Q: The target is a bacterial HicB-like antitoxin domain-containing protein.

Target sequence: MADYSFTAVIEPDDDSFHAYVPALPGCHTFGDTIDEARANLIEAVELHIACLIEDGIEVPHEAGEPIVEKLHVLLPA

Starting nanobody, numbered sequentially along the chain: QVQLVESGGGLVQAGGSLRLSCAASGRTFSIYAMGWFRQAQGKEREFVATIFLSRGSTYYTNSVKGRFTISRDDATNTVYLQMNSLKPEDTAIYYCAANLEREGRVAVSLYAADYWGQGTQVTVSS

Structure prediction before any mutation:
């Protein structure tokens, strides 16, 4: 059993949520809720990784833990 | 049961433009996403762009943002890749790929596409 860890991004998209994994180009999905988007993304990642392994391609490895912050910036008028 | 046929590749000078087409035929009603990958000689297949057909959402790899545009003709089940400001590093075989909706779920990766085209060569000379 191999354990893989990836950063996932889930963001609002109209009335739904877009989810993707930056380290896996082409791995994008959607859900009507965050929980649905997360579940769909997990399945998409599993398929993506399985195809990489079947093709004999090394599964990408993230270069550490990303830091995510919200910045509040005020611009002069 | 879905066939993808690419066209529009060729030789072009740097700074030029090309438009790739991918025509889908067969049982196309369940195609959820289509897109483009490319493979340069001696390199791994690289994601270029995707379009989600019912939503219209598009996504691009960073190296082509602002230069490439993916679009769809709703009437003909054809997806296009407009490639502008071409660079020698864009030289590759470009493959069309498609994902089908799975049991009412949209949880697929275009990298794990259900169908692939035969590829069309794009060569950008300096």

A: All structures and binding outcomes here are computed, and none has been tested by experiment.

Q: The first trial changes the binder's S to L at position 57 in CDR2, with A to G at 107 and L to I at 110 in CDR3. What happens?

A: The combination is predicted to strengthen binding and becomes the working design. Serine only grazed the target, whereas L57 lays a hydrophobic side chain against target F30. G107 trades alanine's packing on target N40 and E43 for a backbone hydrogen bond to E43. I110 packs against target G26, though leucine's backbone hydrogen bond there drops out. No one substitution can take the credit.

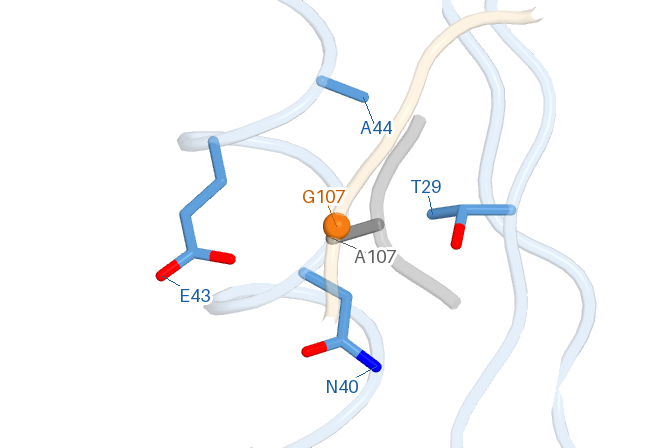
A to G at binder position 107 near target T29, N40, E43 and A44, with old side chains gray, new ones orange and target residues blue. Dashes in these pictures mark polar contacts in a single prediction; only those that persist from model to model count as bonds in the text.

Q: What about G to I at position 107?

A: Predicted binding weakens sharply, and no reliable bound arrangement emerges. Glycine's backbone sits against the target helix at E43. Alanine fitted there at the start, so the likely problem is too little room for a large, branched side chain.

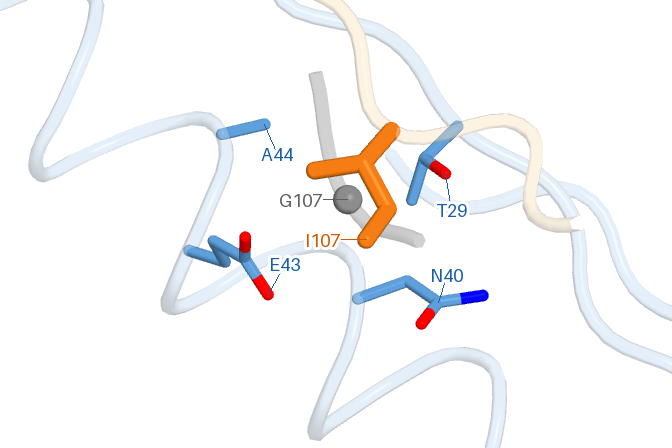
G to I at position 107, beside target T29, N40, E43 and A44.

Q: And V to G at position 106, next door in CDR3?

A: This is predicted to strengthen binding, so it joins the working design. Valine only brushed target T29, N40 and E43, while G106 makes a backbone hydrogen bond to E43. Removing the side chain may let the loop settle against the helix. Binder R55 also gains a salt bridge with target D15.

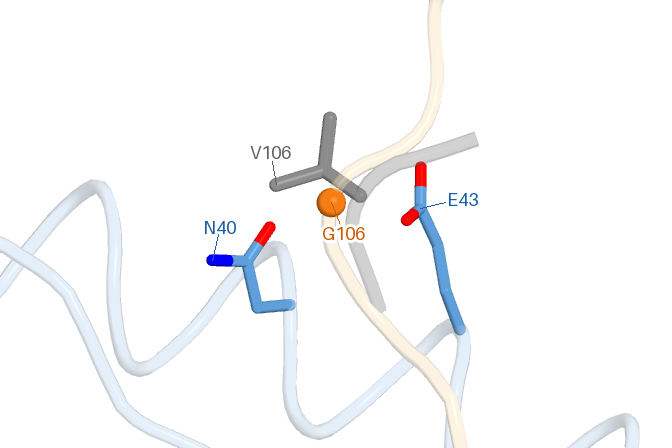
V to G at position 106, beside target N40 and E43.

Q: Next come G to Q at position 106 and Y to F at 111, both in CDR3.

A: Together they are predicted to strengthen binding, and both are kept. Q106 retains the backbone hydrogen bond to target E43, so glycine is not required for it. F111 covers target H48, C51 and L52 as tyrosine did, and dropping the hydroxyl may suit that largely nonpolar patch. Binder R105 gains a salt bridge with target E46, and I110 a backbone hydrogen bond with target G26. Either substitution could be responsible.

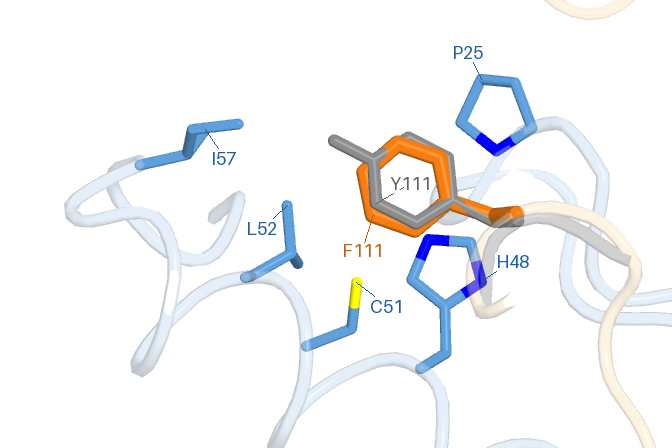
Y to F at position 111, among target P25, H48, C51, L52 and I57.

Q: How does Y to R at position 59 in CDR2 fare, together with G to S at 107?

A: The pair is predicted to weaken binding greatly, leaving the placement uncertain. Y59 had rested on H18 and H28 in the target's strands, and G107 against its helix. Losing the ring or crowding the helix could each do harm.

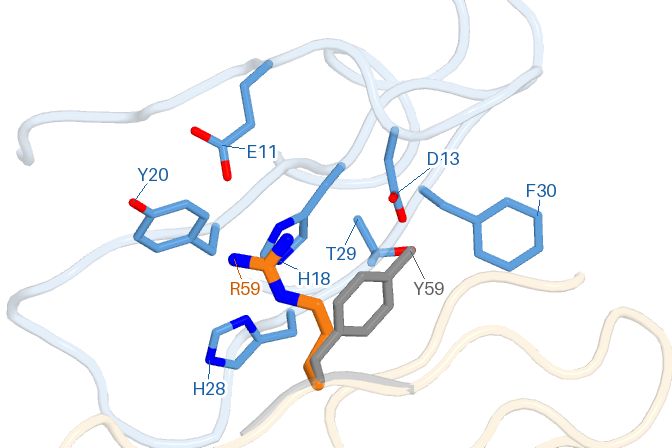
Y to R at position 59, overlaid on the earlier design's pose, with target H18, H28 and F30 nearby.

Q: What follows from L to I at binder position 57 and S to L at 109 in CDR3?

A: Binding is predicted to weaken severely, with no dependable pose. The small S109 nestles against target C27, A44 and H48 and hydrogen bonds to H48 and the G26 backbone. Leucine is bulkier and has no hydroxyl, which makes it the likelier cause, although isoleucine at 57 could also disturb the packing on target F30.

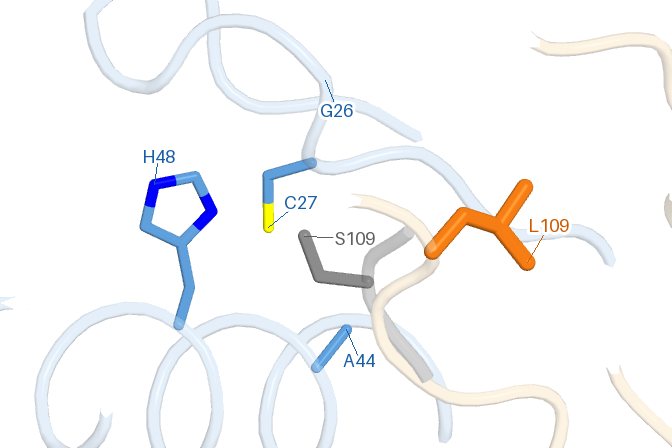
S to L at position 109, among target G26, C27, A44 and H48.

Q: Suppose Y to R at position 59 comes with Q to H at 106.

A: That is predicted to weaken binding substantially. R59 still lies against target H18 and H28, and adds a hydrogen bond to H18 and a salt bridge with target E11. H106, however, loses the backbone hydrogen bond to target E43 and makes only glancing contact. The blame cannot be divided, but extra polar contacts do not guarantee a better design. Since R59 allows a pose here, serine at 107 may have contributed to its earlier loss.

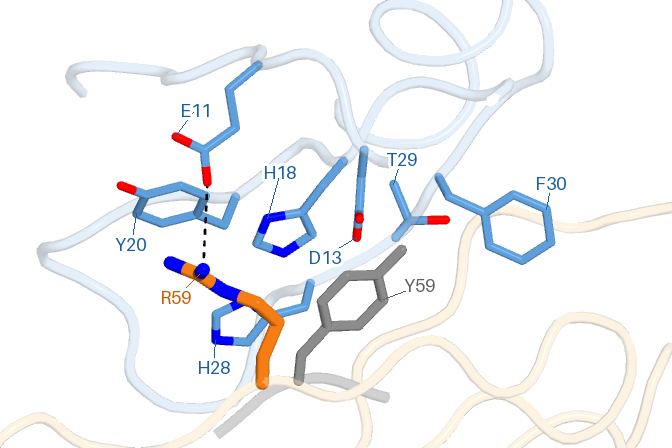
Y to R at position 59, with target E11, H18, H28 and F30 nearby.

Q: What does F to L at position 52 in CDR2 do alone?

A: It is predicted to weaken binding by a wide margin. Phenylalanine spans target H28, T29 and F30, while leucine misses H28. Binder F47 also leaves H28, and binder R105 loses target E43 and E46. New contacts from binder Y32 to target T29 and F30 do not compensate. The broad ring appears to help seat the whole interface.

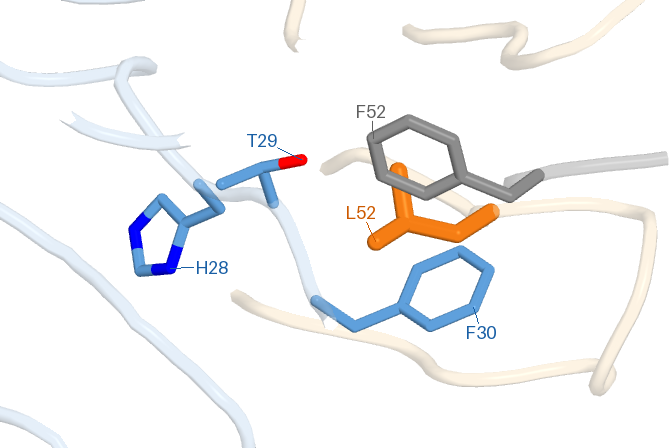
F to L at position 52, against target H28, T29 and F30.

Q: And I to S at position 110?

A: Predicted binding weakens drastically, and the complex has no convincing arrangement. I110 both packs on target G26 and hydrogen bonds to it, backbone to backbone. Serine has the same backbone atoms, so the hydrophobic bulk, which leucine also supplied, probably helps hold this stretch in place.

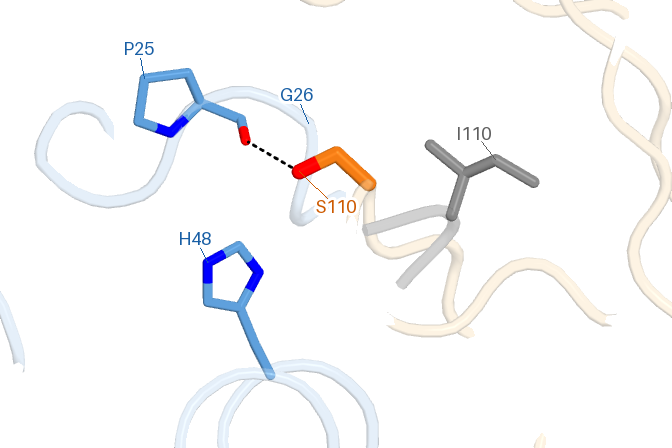
I to S at position 110, near target P25, G26 and H48.

Q: What if S to L at position 109 is paired with F to Y at 111?

A: The variant is predicted to weaken binding greatly and cannot be placed with confidence. Tyrosine at 111 packed on target H48, C51 and L52 in earlier designs. Suspicion therefore falls again on replacing the serine that hydrogen bonds to target G26 and H48.

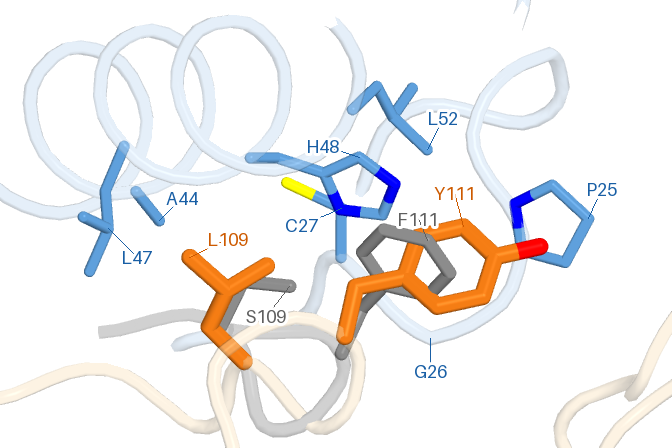
S to L at position 109 and F to Y at 111, near target G26, C27, A44, H48 and L52.

Q: How about F to V at position 111?

A: A large weakening of binding is predicted. Valine keeps target H48 but falls short of C51 and L52. Being hydrophobic seems insufficient here without the reach of an aromatic ring.

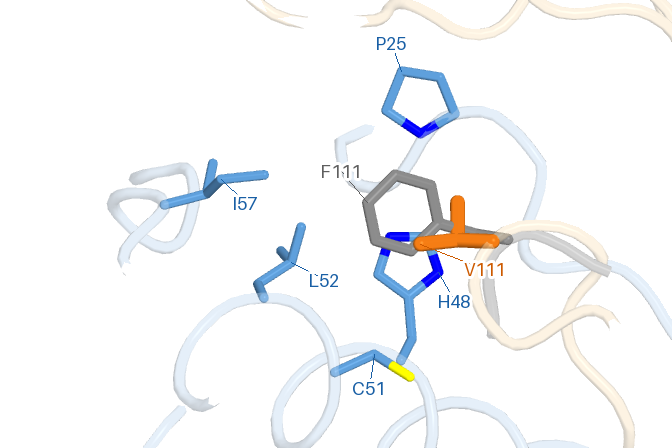
F to V at position 111, among target P25, H48, C51, L52 and I57.

Q: What comes of Q to I at position 106?

A: It is predicted to weaken binding considerably. Isoleucine packs on target N40 but gives up the backbone hydrogen bond to E43, and binder R55 loses its salt bridge with target D15. Glycine and glutamine form that hydrogen bond, while valine, histidine and isoleucine do not, so bulk near the backbone may misalign the loop.

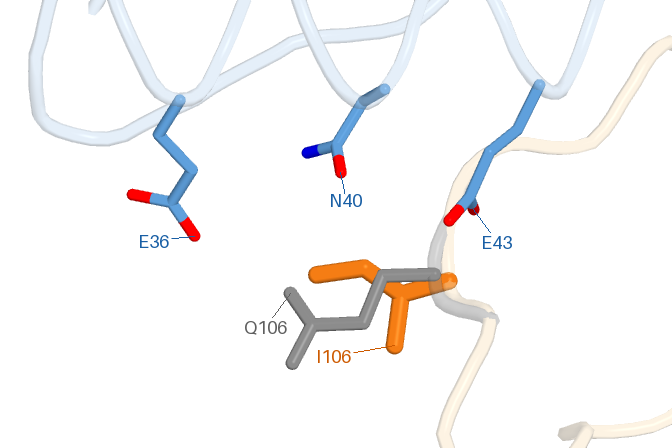
Q to I at position 106, beside target E36, N40 and E43.

Q: Take Y to R at binder position 32 in CDR1, with G to P at 107.

A: These are predicted to weaken binding sharply, and no trustworthy pose remains. Y32 only skimmed target F30, whereas G107 hydrogen bonds to target E43 through its backbone. Proline lacks an amide hydrogen and restricts the loop, so it is the more plausible cause, though it is not isolated.

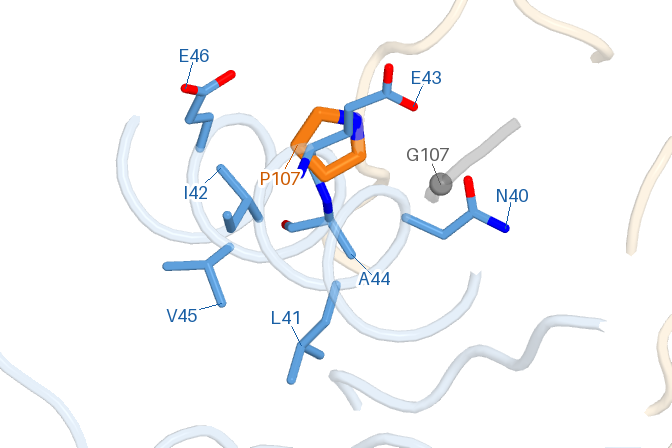
G to P at position 107, overlaid on the earlier design's pose, beside target N40 through E46.

Q: What about S to N at position 109 and I to L at 110?

A: Predicted binding weakens heavily, again without a settled placement. Leucine at 110 bonded to the target's G26 backbone in the starting design, which points toward asparagine. Although polar, it may be too large for serine's niche among target C27, A44 and H48.

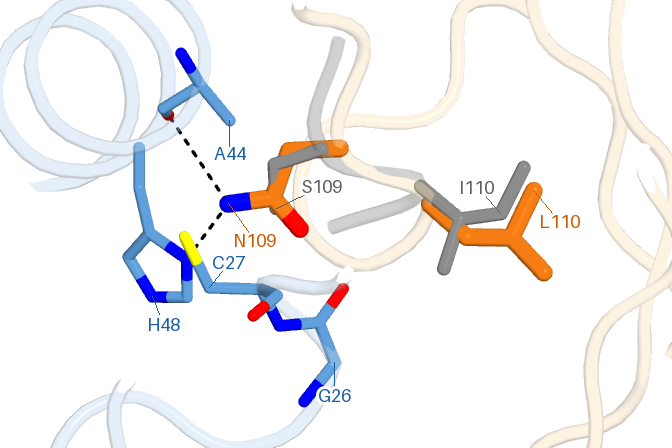
S to N at position 109 and I to L at 110, near target G26, C27, A44 and H48.

Q: Now CDR3 takes N to G at position 99, V to I at 108 and F to Y at 111.

A: The set is predicted to weaken binding a great deal, and the contacts do not explain why. Position 99 has no lasting target contact either way, 108 still only brushes the target, and Y111 covers the same target H48, C51 and L52. A change in the loop's own shape is one possibility.

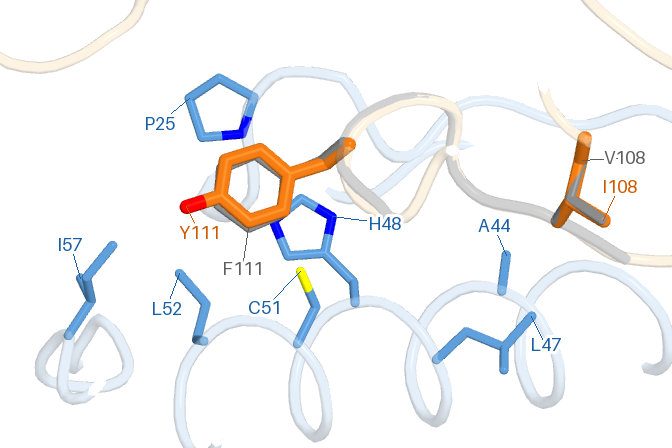
V to I at position 108 and F to Y at 111, near target A44, L47, H48, C51 and L52.

Q: And Y to M at binder position 32, R to K at 55 in CDR2, and S to T at 109?

A: They are predicted to weaken binding, though less severely. M32 gives up a faint contact with target F30. K55 keeps target F30 and D32 but exchanges the D15 salt bridge for a hydrogen bond to S16. T109 preserves serine's hydrogen bonds and adds packing on target L47, yet binder I110 loses its backbone bond to target G26. Threonine seems to fit, but its own effect is unknown.

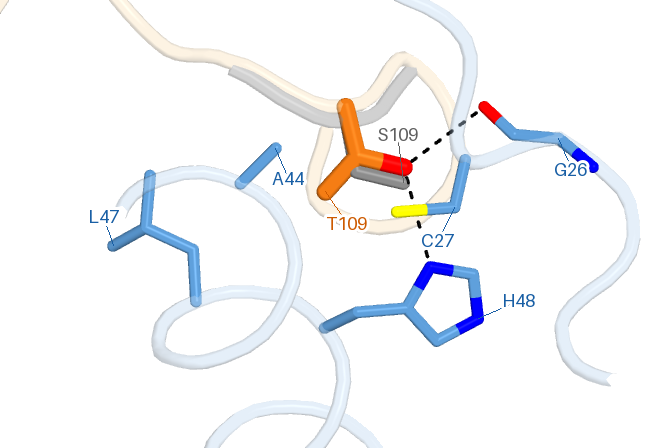
S to T at position 109, among target G26, C27, A44, L47 and H48.

Q: What does Y to L at position 59 give?

A: Binding is predicted to weaken greatly. Leucine keeps target H28 but loses H18, while binder F47 comes off target H28 and binder F52 off target T29. New framework contacts, including a salt bridge from binder R45 to target D55, do not make up for this. Tyrosine's flat ring probably suits the paired histidines better.

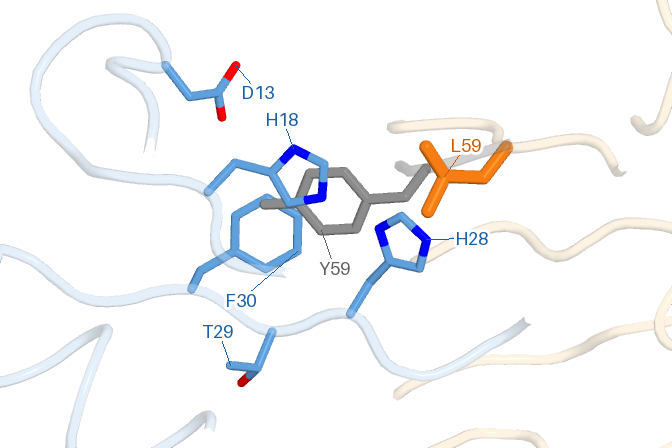
Y to L at position 59, near target D13, H18, H28, T29 and F30.

Q: How do F to Q at position 52 and I to T at 110 fare?

A: They are predicted to weaken binding steeply, with no credible pose. Polar residues replace both the ring over target H28, T29 and F30 and the hydrophobic side chain on target G26. Other single substitutions at each position were costly, so both may contribute.

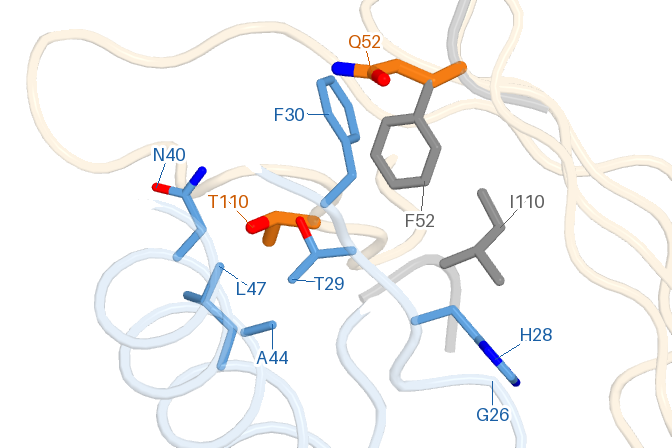
F to Q at position 52 and I to T at 110, overlaid on the earlier design's pose, near target G26, H28, T29 and F30.

Q: Which design is best overall?

A: It is the working design from the fourth trial, carrying L57, Q106, G107, I110 and F111. It has a confidently modelled interface and is predicted to bind far better than the start.

Final sequence: QVQLVESGGGLVQAGGSLRLSCAASGRTFSIYAMGWFRQAQGKEREFVATIFLSRGLTYYTNSVKGRFTISRDDATNTVYLQMNSLKPEDTAIYYCAANLEREGRQGVSIFAADYWGQGTQVTVSS

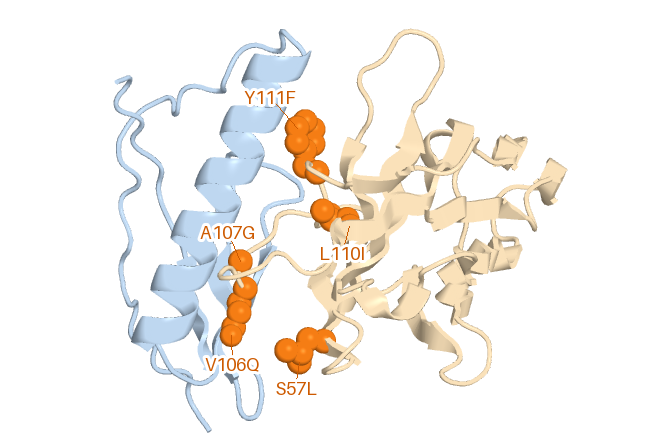
The whole final complex, with the target pale blue, the binder pale orange and side chains that differ from the start as orange spheres.

Q: What does this target want from a binder?

A: On the target's strands, the predictions favor aromatic rings at binder positions 52 and 59, covering H18 and H28 through F30. L57 adds packing on target F30, R55 pairs with target D15 and D32, and framework F47 lies over target P25, G26 and H28.

Along the helix, they favor a CDR3 backbone that can hydrogen bond to target E43, with glutamine or glycine at 106 and glycine at 107, while R105 pairs with target E46. Position 109 appears to need a small hydroxyl side chain for target G26 and H48, 110 a sizeable hydrophobic one against G26, and 111 an aromatic ring reaching target C51 and L52.

The predictions argue against shrinking the rings at 52, 59 or 111, crowding 107 or 109, branching near the backbone at 106, and making 110 small and polar.